# Reading a nanobody interface, one replacement at a time

The target is a ribosomal protein L7Ae/L30e/S12e/Gadd45 domain-containing protein from a Tissierellia bacterium: MNSGEVWKTKVLSLLGFAAKSGNLVTGSFAVDRALKEGSIDLLLFSEETSKKTIASFLHQRDLPSAVLTDSATMSKLTGVSNRHVFAVKRGKLAEAMIKEISRR

The starting binder is a 114-residue nanobody: QVQLVESGGGLVQAGGSLRLSCAASGSDVGDGIYGWYRQAPGKQRELVAAITSEGSTFYADSVKGRFTLSRDNAKNTVYLQMNSLKPEDTAVYYCNVIVDDEYWGQGTQVTVSS

Here is the predicted structure of the unmutated complex.
């Protein structure tokens, strides 16, 4: 029906598995540390994340990124509340998500 | 439109095995992401496994090592091999596929008796 968001629906489905498999870093502080360690291949943001915050993270590393959905939905999928910045660790999940984001 | 038909559910004793199938028909589903979900009585539907068009698989920790998801793109069918089944695996199992929209099957019952 709404094909304009198919890439997002696929990414959100994979995000649930990233959270359940220890492949997701959540929260600005933890993501900042993980970026410095170099094990991150994808950045994800809630719709409420400010452009300044997004720019701050992308300035550190030139990585694929996407704004996904509202924070409440992100919280439900990841099992953590009050988080706006997420990172996916290097691996097959990140590759699959990046492929779908490239179809946006 | 895409239609999904699950099969292979049933009653099995703990430690046993079942193989679920999910056959897709209708629109082109070749680049779809398939998922298996399950819902036990009184619980929310939960993610079990997913497989991409390239064959990459992802599993919930509760089933990792016991369940194997595979796909046959020529037949537009995915298979969930469930080994070492436990009573807590008892649920209705639902297949979905995400292509141009999200499509769901009607579900198949899996009951694991002790």
């Amino acid at each position: 029906m709404n094909s304009g968001e198919v890439w997002k629906t696929k990414v959100l489905s994979l995000l649930g598995f990233a959270a359940k498999s220890g492949n997701l870093v959540t929260g600005s502080f933890a993501v900042d540390r993980a970026l410095k360690e170099g094990s991150i291949d994808l950045l994800l943001f809630s719709e409420e994340t400010s452009k300044k915050t997004i720019a701050s993270f992308l300035h550190q590393r030139d990585l694929p990124s996407a704004v996904l959905t509202d924070s409440a939905t992100m919280s439900k999928l990841t099992g953590v509340s009050n988080r706006h910045v997420f990172a996916v660790k290097r691996g097959k999940l990140a590759e699959a998500m990046i492929k779908e984001i490239s179809r946006r | 439109q895409v239609q999904l038909v699950e099969s292979g559910g049933g009653l099995v004793q703990a430690g046993g095995s079942l193989r679920l199938s999910c056959a897709a028909s209708g629109s082109d589903v070749g680049d779809g992401i398939y998922g298996w979900y399950r819902q036990a009585p009184g619980k929310q539907r939960e993610l079990v496994a997913a497989i991409t068009s390239e064959g990459s698989t992802f599993y919930a920790d509760s089933v990792k090592g016991r369940f194997t998801l595979s796909r046959d793109n020529a037949k537009n069918t995915v298979y969930l091999q469930m080994n070492s089944l436990k009573p807590e695996d008892t649920a209705v199992y639902y297949c979905n596929v995400i292509v141009d929209d999200e499509y769901w099957g009607q579900g198949t019952q899996v009951t694991v008796s002790s």

The site is mostly helical. The target's L14, F17 and L93 offer a hydrophobic patch to the binder's CDR2 loop and nearby framework, with target lysines K10, K92 and K99 around it. Numbering runs sequentially along each chain and follows no antibody scheme.

Every structure and outcome here comes from computational prediction and assessment of the interface, with nothing measured. Each mutant is compared with its parent, the best design so far, and replacements carry forward only where noted.

## CDR2 and the hydrophobic patch

The binder's F58 rests against the target's L14, F17, K92 and L93. Does predicted binding rise after F58V? No, it stays about flat. Valine keeps F17 and L93, while elsewhere binder I33 reaches target L14, binder Y37 meets target F17, and binder D31 forms a salt bridge with target K10. These additions may offset the loss of the ring.

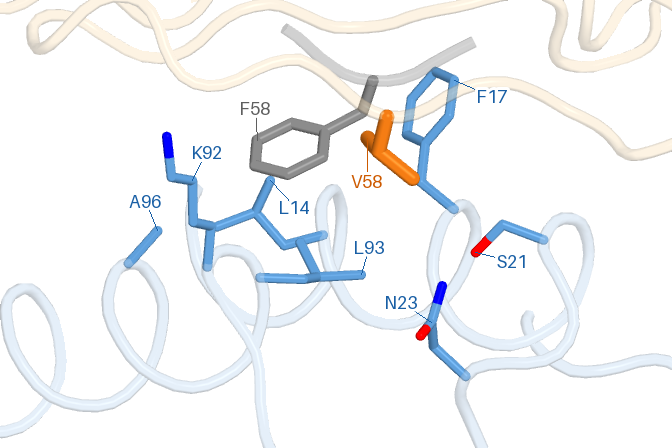
F58V near target L14, F17, K92 and L93, with the old side chain gray, the new one orange and target residues blue. Dashes in these pictures mark polar contacts in a single prediction; some don't hold up in repeat predictions, and the text doesn't count them.

Would the binder be expected to bind better or worse after F58L, which puts leucine on that same patch? Far worse. The mutant has no reliable modelled placement. Since the smaller valine is tolerated, lost bulk alone cannot be the reason, and leucine's shape may be the problem.

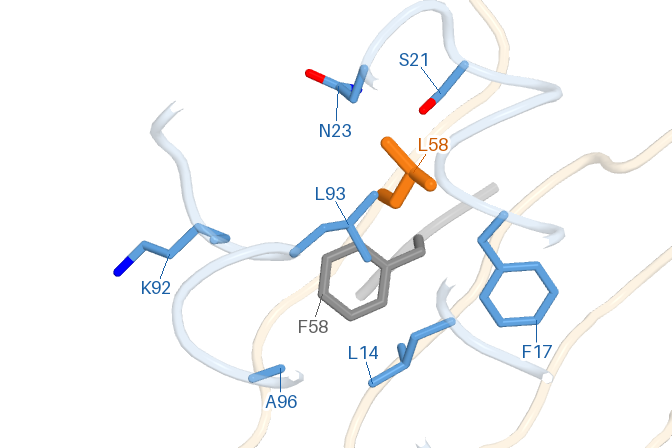
F58L beside target L14, F17, K92 and L93.

Next door, binder Y59 only grazes target F17. Is the effect of Y59V on predicted affinity positive, negative or null? Strongly negative, and the binding geometry becomes uncertain. So slight a contact does not explain this, but tyrosine may help support the nanobody's own structure.

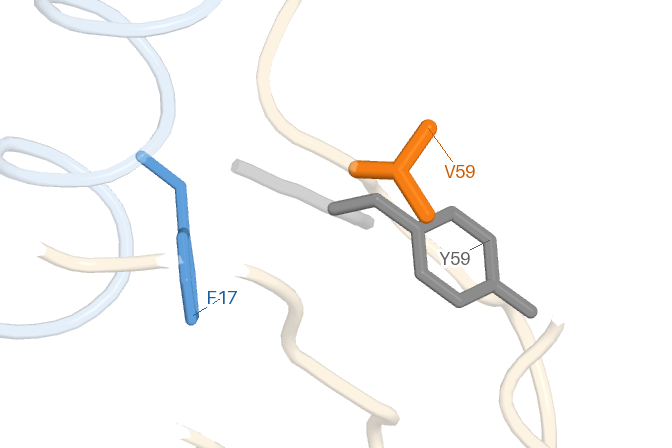
Y59V with target F17.

## CDR1 and CDR3

Binder Y34, in CDR1, makes no consistent contact with the target. Does Y34F leave predicted affinity unchanged? No, it actually increases, and this mutant becomes the parent. F34 also lacks a consistent contact, but its neighbor I33 now meets target L14. Removing the hydroxyl may help indirectly, by changing how the loop sits.

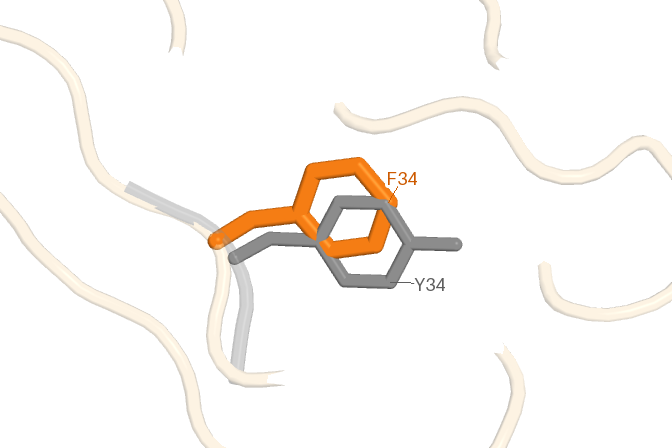
Y34F, with no target residue close enough to draw.

In CDR3, binder I98 lies against target T9 and K10. Does the I98E mutant lose or gain predicted affinity? It loses a great deal, and no dependable complex emerges. Glutamate might look like a partner for lysine, but this spot probably needs a nonpolar group against the carbon-rich parts of T9 and K10.

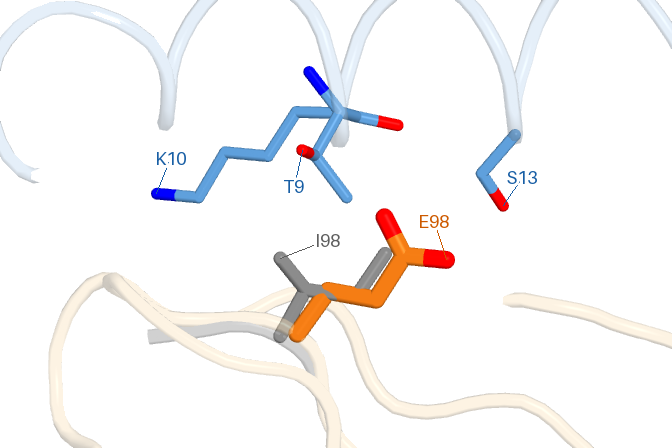
I98E laid onto the parent's pose, near target T9, K10 and S13.

## CDR2 near target A96

Binder T52 skims target A96, while binder F58 now covers target L14, F17, K92, L93 and A96. Does modelled binding rise with T52F and F58L together? No, it falls sharply, leaving the binder's position unresolved. F58L was already damaging alone, so this says little about a ring at position 52.

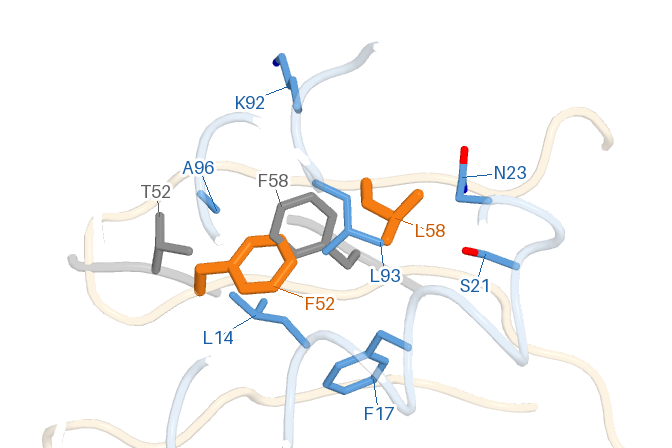
T52F and F58L near target L14, F17, K92, L93 and A96.

## Along the target's N-terminal end

Binder I33, in CDR1, touches target K10 and L14. Would predicted binding be better or worse after I33L? Better, and the replacement joins Y34F in the parent. Leucine keeps the same partners, and binder D31 gains a salt bridge to target K10. Moving the side chain's branch point may let the loop fit the helix more comfortably.

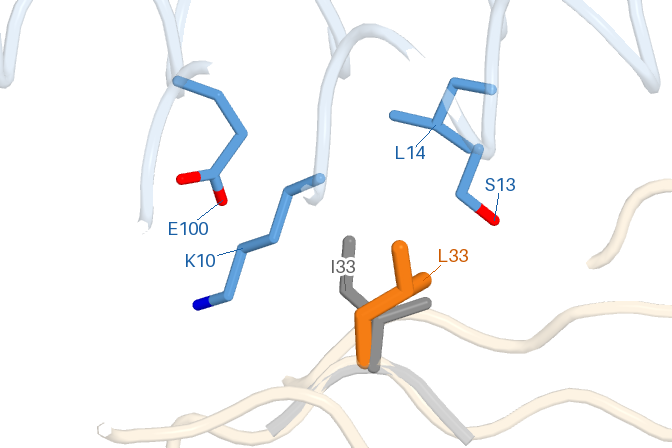
I33L among target K10, S13, L14 and E100.

Binder E102, in CDR3, brushes target M1 and T9. Is the computed effect of E102V on affinity positive, negative or null? Essentially null. Valine makes the same faint contacts, suggesting that the charge here contributes little.

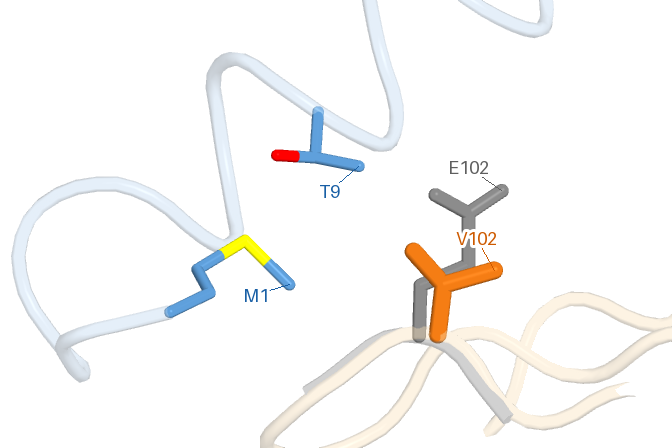
E102V near target M1 and T9.

Binder L33 sits against target K10 and L14, and CDR3's V99 just reaches target V6. Do L33I and V99T together leave predicted affinity intact? No, it drops steeply. I33 keeps the same partners and T99 lightly contacts target V6 and K10, but binder D31 loses its salt bridge to K10. Undoing I33L probably accounts for some of the loss, and the polar threonine may add to it.

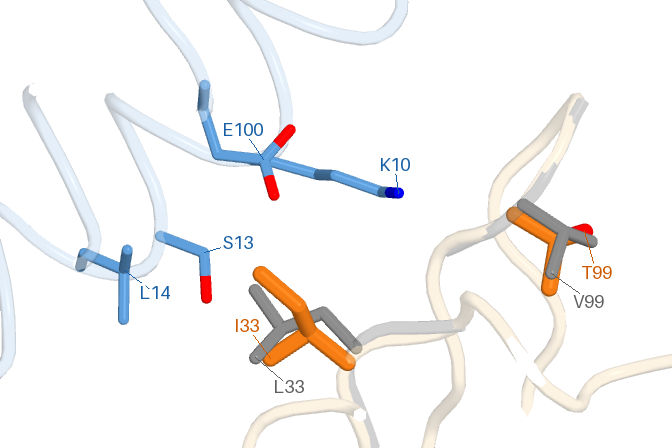
L33I and V99T, with target K10, S13, L14 and E100.

Binder D101, in CDR3, leans on target M1. Does pairing D101T with L33H, at the K10 and L14 contact, lose or gain predicted affinity? It loses heavily. H33 keeps target K10 and hydrogen-bonds to target E100 but leaves L14, while T101 hardly reaches M1. Binder D31 loses its salt bridges to target K10 and R103, and binder L47 leaves target G16. A polar side chain may be a poor trade beside L14, though neither replacement is tested alone.

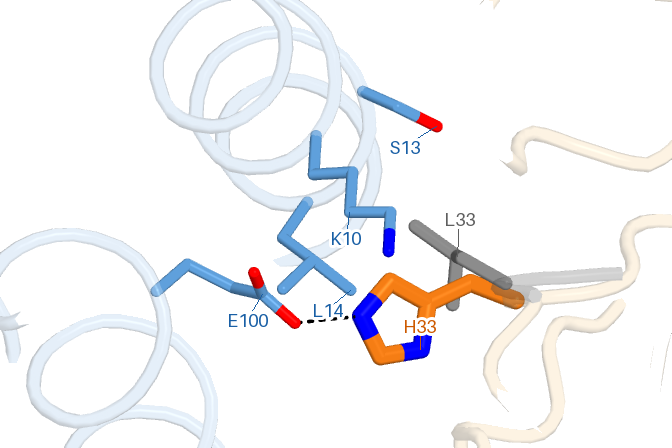
L33H among target K10, S13, L14 and E100.

## CDR2 near target K92

Binder S56 has only a glancing contact with target K92, beside the patch around F17 and L93 that binder F58 covers. Does predicted binding rise with S56T and F58V together? Yes, it rises, and both enter the parent. T56 settles against K92, V58 keeps F17 and L93, and the binder's framework residue Y37 joins in on F17.

Threonine's extra methyl group may suit the lysine's hydrocarbon stem. F58V alone was neutral, which hints at a role for S56T, but that was in a different parent, so the credit belongs to the pair.

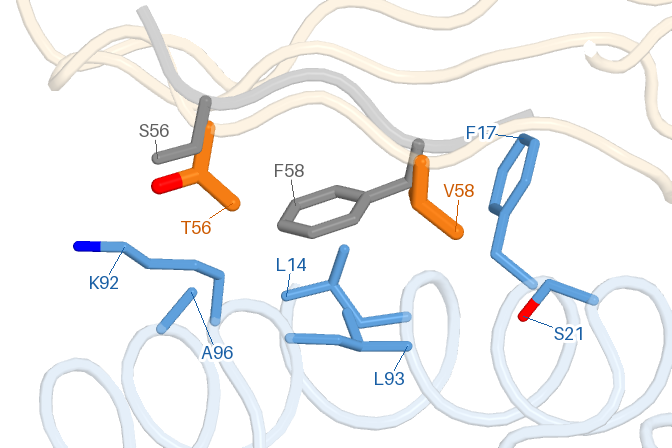
S56T and F58V near target F17, K92 and L93.

## Contacts with target M1 and K99

Would the binder be expected to bind better or worse after D101M, which replaces the aspartate lying against target M1? Neither, it should be similar. The new methionine finds no lasting partner, so the M1 contact appears dispensable.

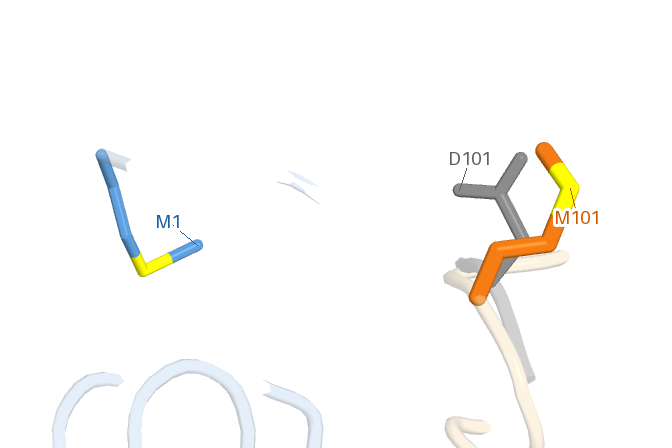
D101M beside target M1.

Is the predicted effect of D101V, a shorter, branched replacement for that same aspartate, positive, negative or null? About null. Valine also lets go of target M1, and a nonpolar side chain seems to have little to gain here.

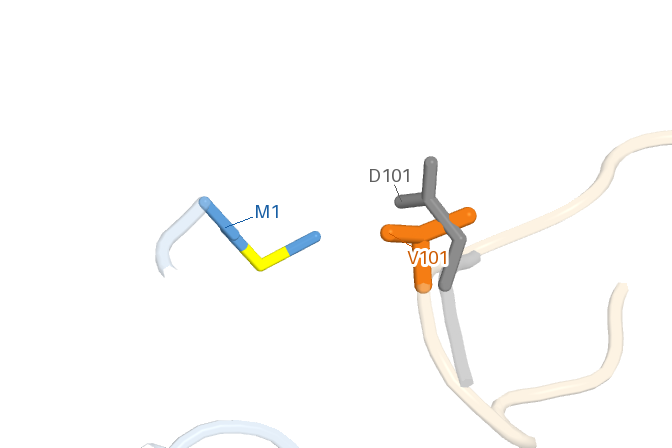
D101V beside target M1.

Binder E54, in CDR2, lies along target K99 and forms a salt bridge with it. Does E54D leave computed affinity intact? Yes, it is essentially intact. The shorter aspartate gives up the packing but keeps the salt bridge, so the extra reach appears unnecessary.

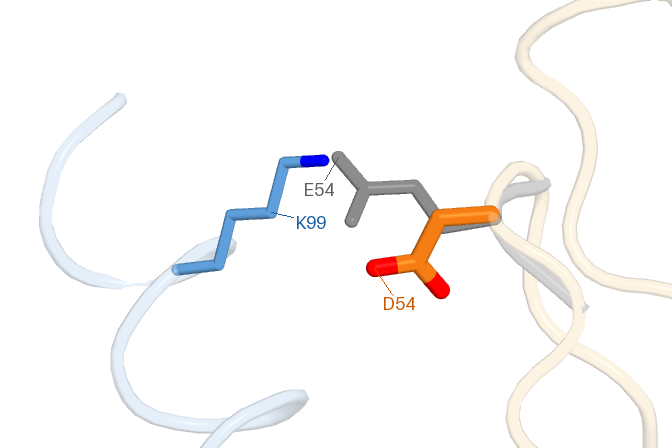
E54D with target K99.

Back at the target's M1, does D101N, which turns the binder's acid into a neutral amide, lose or gain predicted affinity? Neither. Asparagine preserves the contact yet fares much like methionine and valine, suggesting that neither this contact nor the charge matters much.

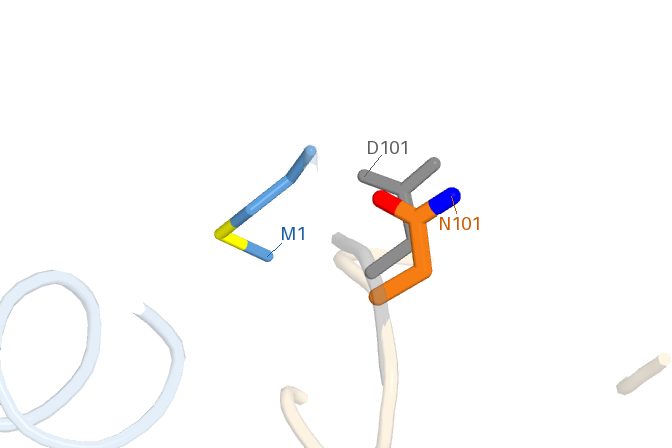
D101N beside target M1.

## CDR2 against target F17 and K92

Binder A50 sits against target F17, and binder T56 against target K92. Does modelled binding rise with A50L and T56K together? No, it falls a long way, and the binder cannot be placed with confidence. Leucine may crowd F17, and lysine may repel K92, but their effects cannot be separated.

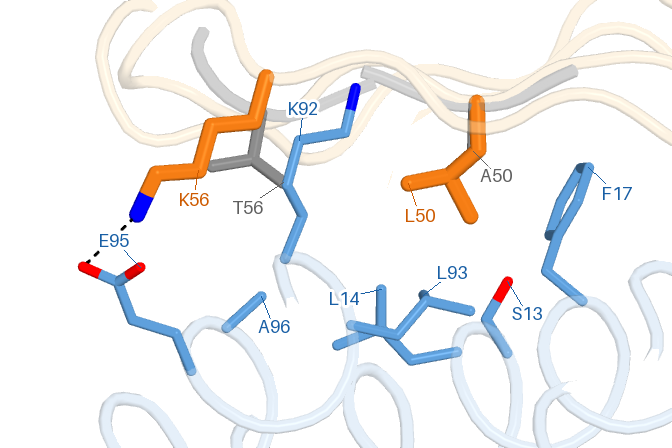
A50L and T56K near target L14, F17, K92 and L93.

## The whole interface

The best design carries I33L, Y34F, S56T and F58V. It has a confidently modelled interface and is predicted to bind far better than the starting nanobody.

Its sequence is: QVQLVESGGGLVQAGGSLRLSCAASGSDVGDGLFGWYRQAPGKQRELVAAITSEGTTVYADSVKGRFTLSRDNAKNTVYLQMNSLKPEDTAVYYCNVIVDDEYWGQGTQVTVSS

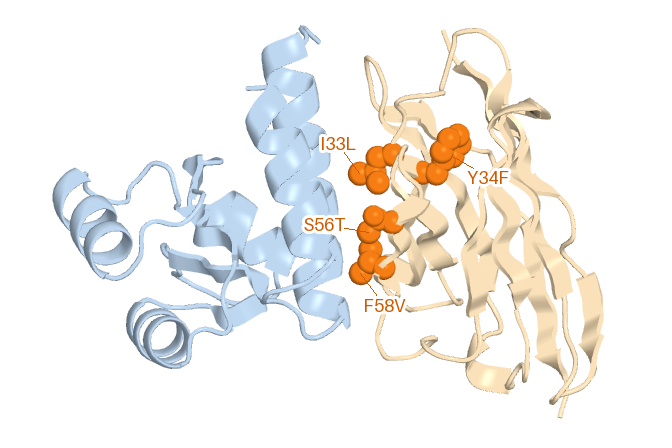
The final complex, with the target pale blue, the binder pale orange and the side chains changed by I33L, Y34F, S56T and F58V as orange spheres.

The predictions favor well-fitted, largely nonpolar contacts with this target's helices. Binder Y37, L47, A50 and V58 gather around target F17, with V58 also reaching L93. Threonine at binder position 56, against target K92, is favored in combination with that valine. Leucine does better than isoleucine at binder position 33, against target K10 and L14, and the binder's I98 is worth keeping against target T9 and K10. Away from close contact, the predictions prefer phenylalanine at binder position 34 and the original tyrosine at 59.

Polar contacts complete the modelled interface. Binder D31 and D61 make backbone hydrogen bonds with target K10 and K20, respectively, and either acid at binder position 54 pairs with target K99. Binder positions 101 and 102 tolerate each replacement tried alone, without benefit.

In the binder, the predictions argue against leucine at 58, valine at 59 and glutamate at 98. They also disfavor L33I with V99T, L33H with D101T, and A50L with T56K, though those warnings apply to the pairs as tested.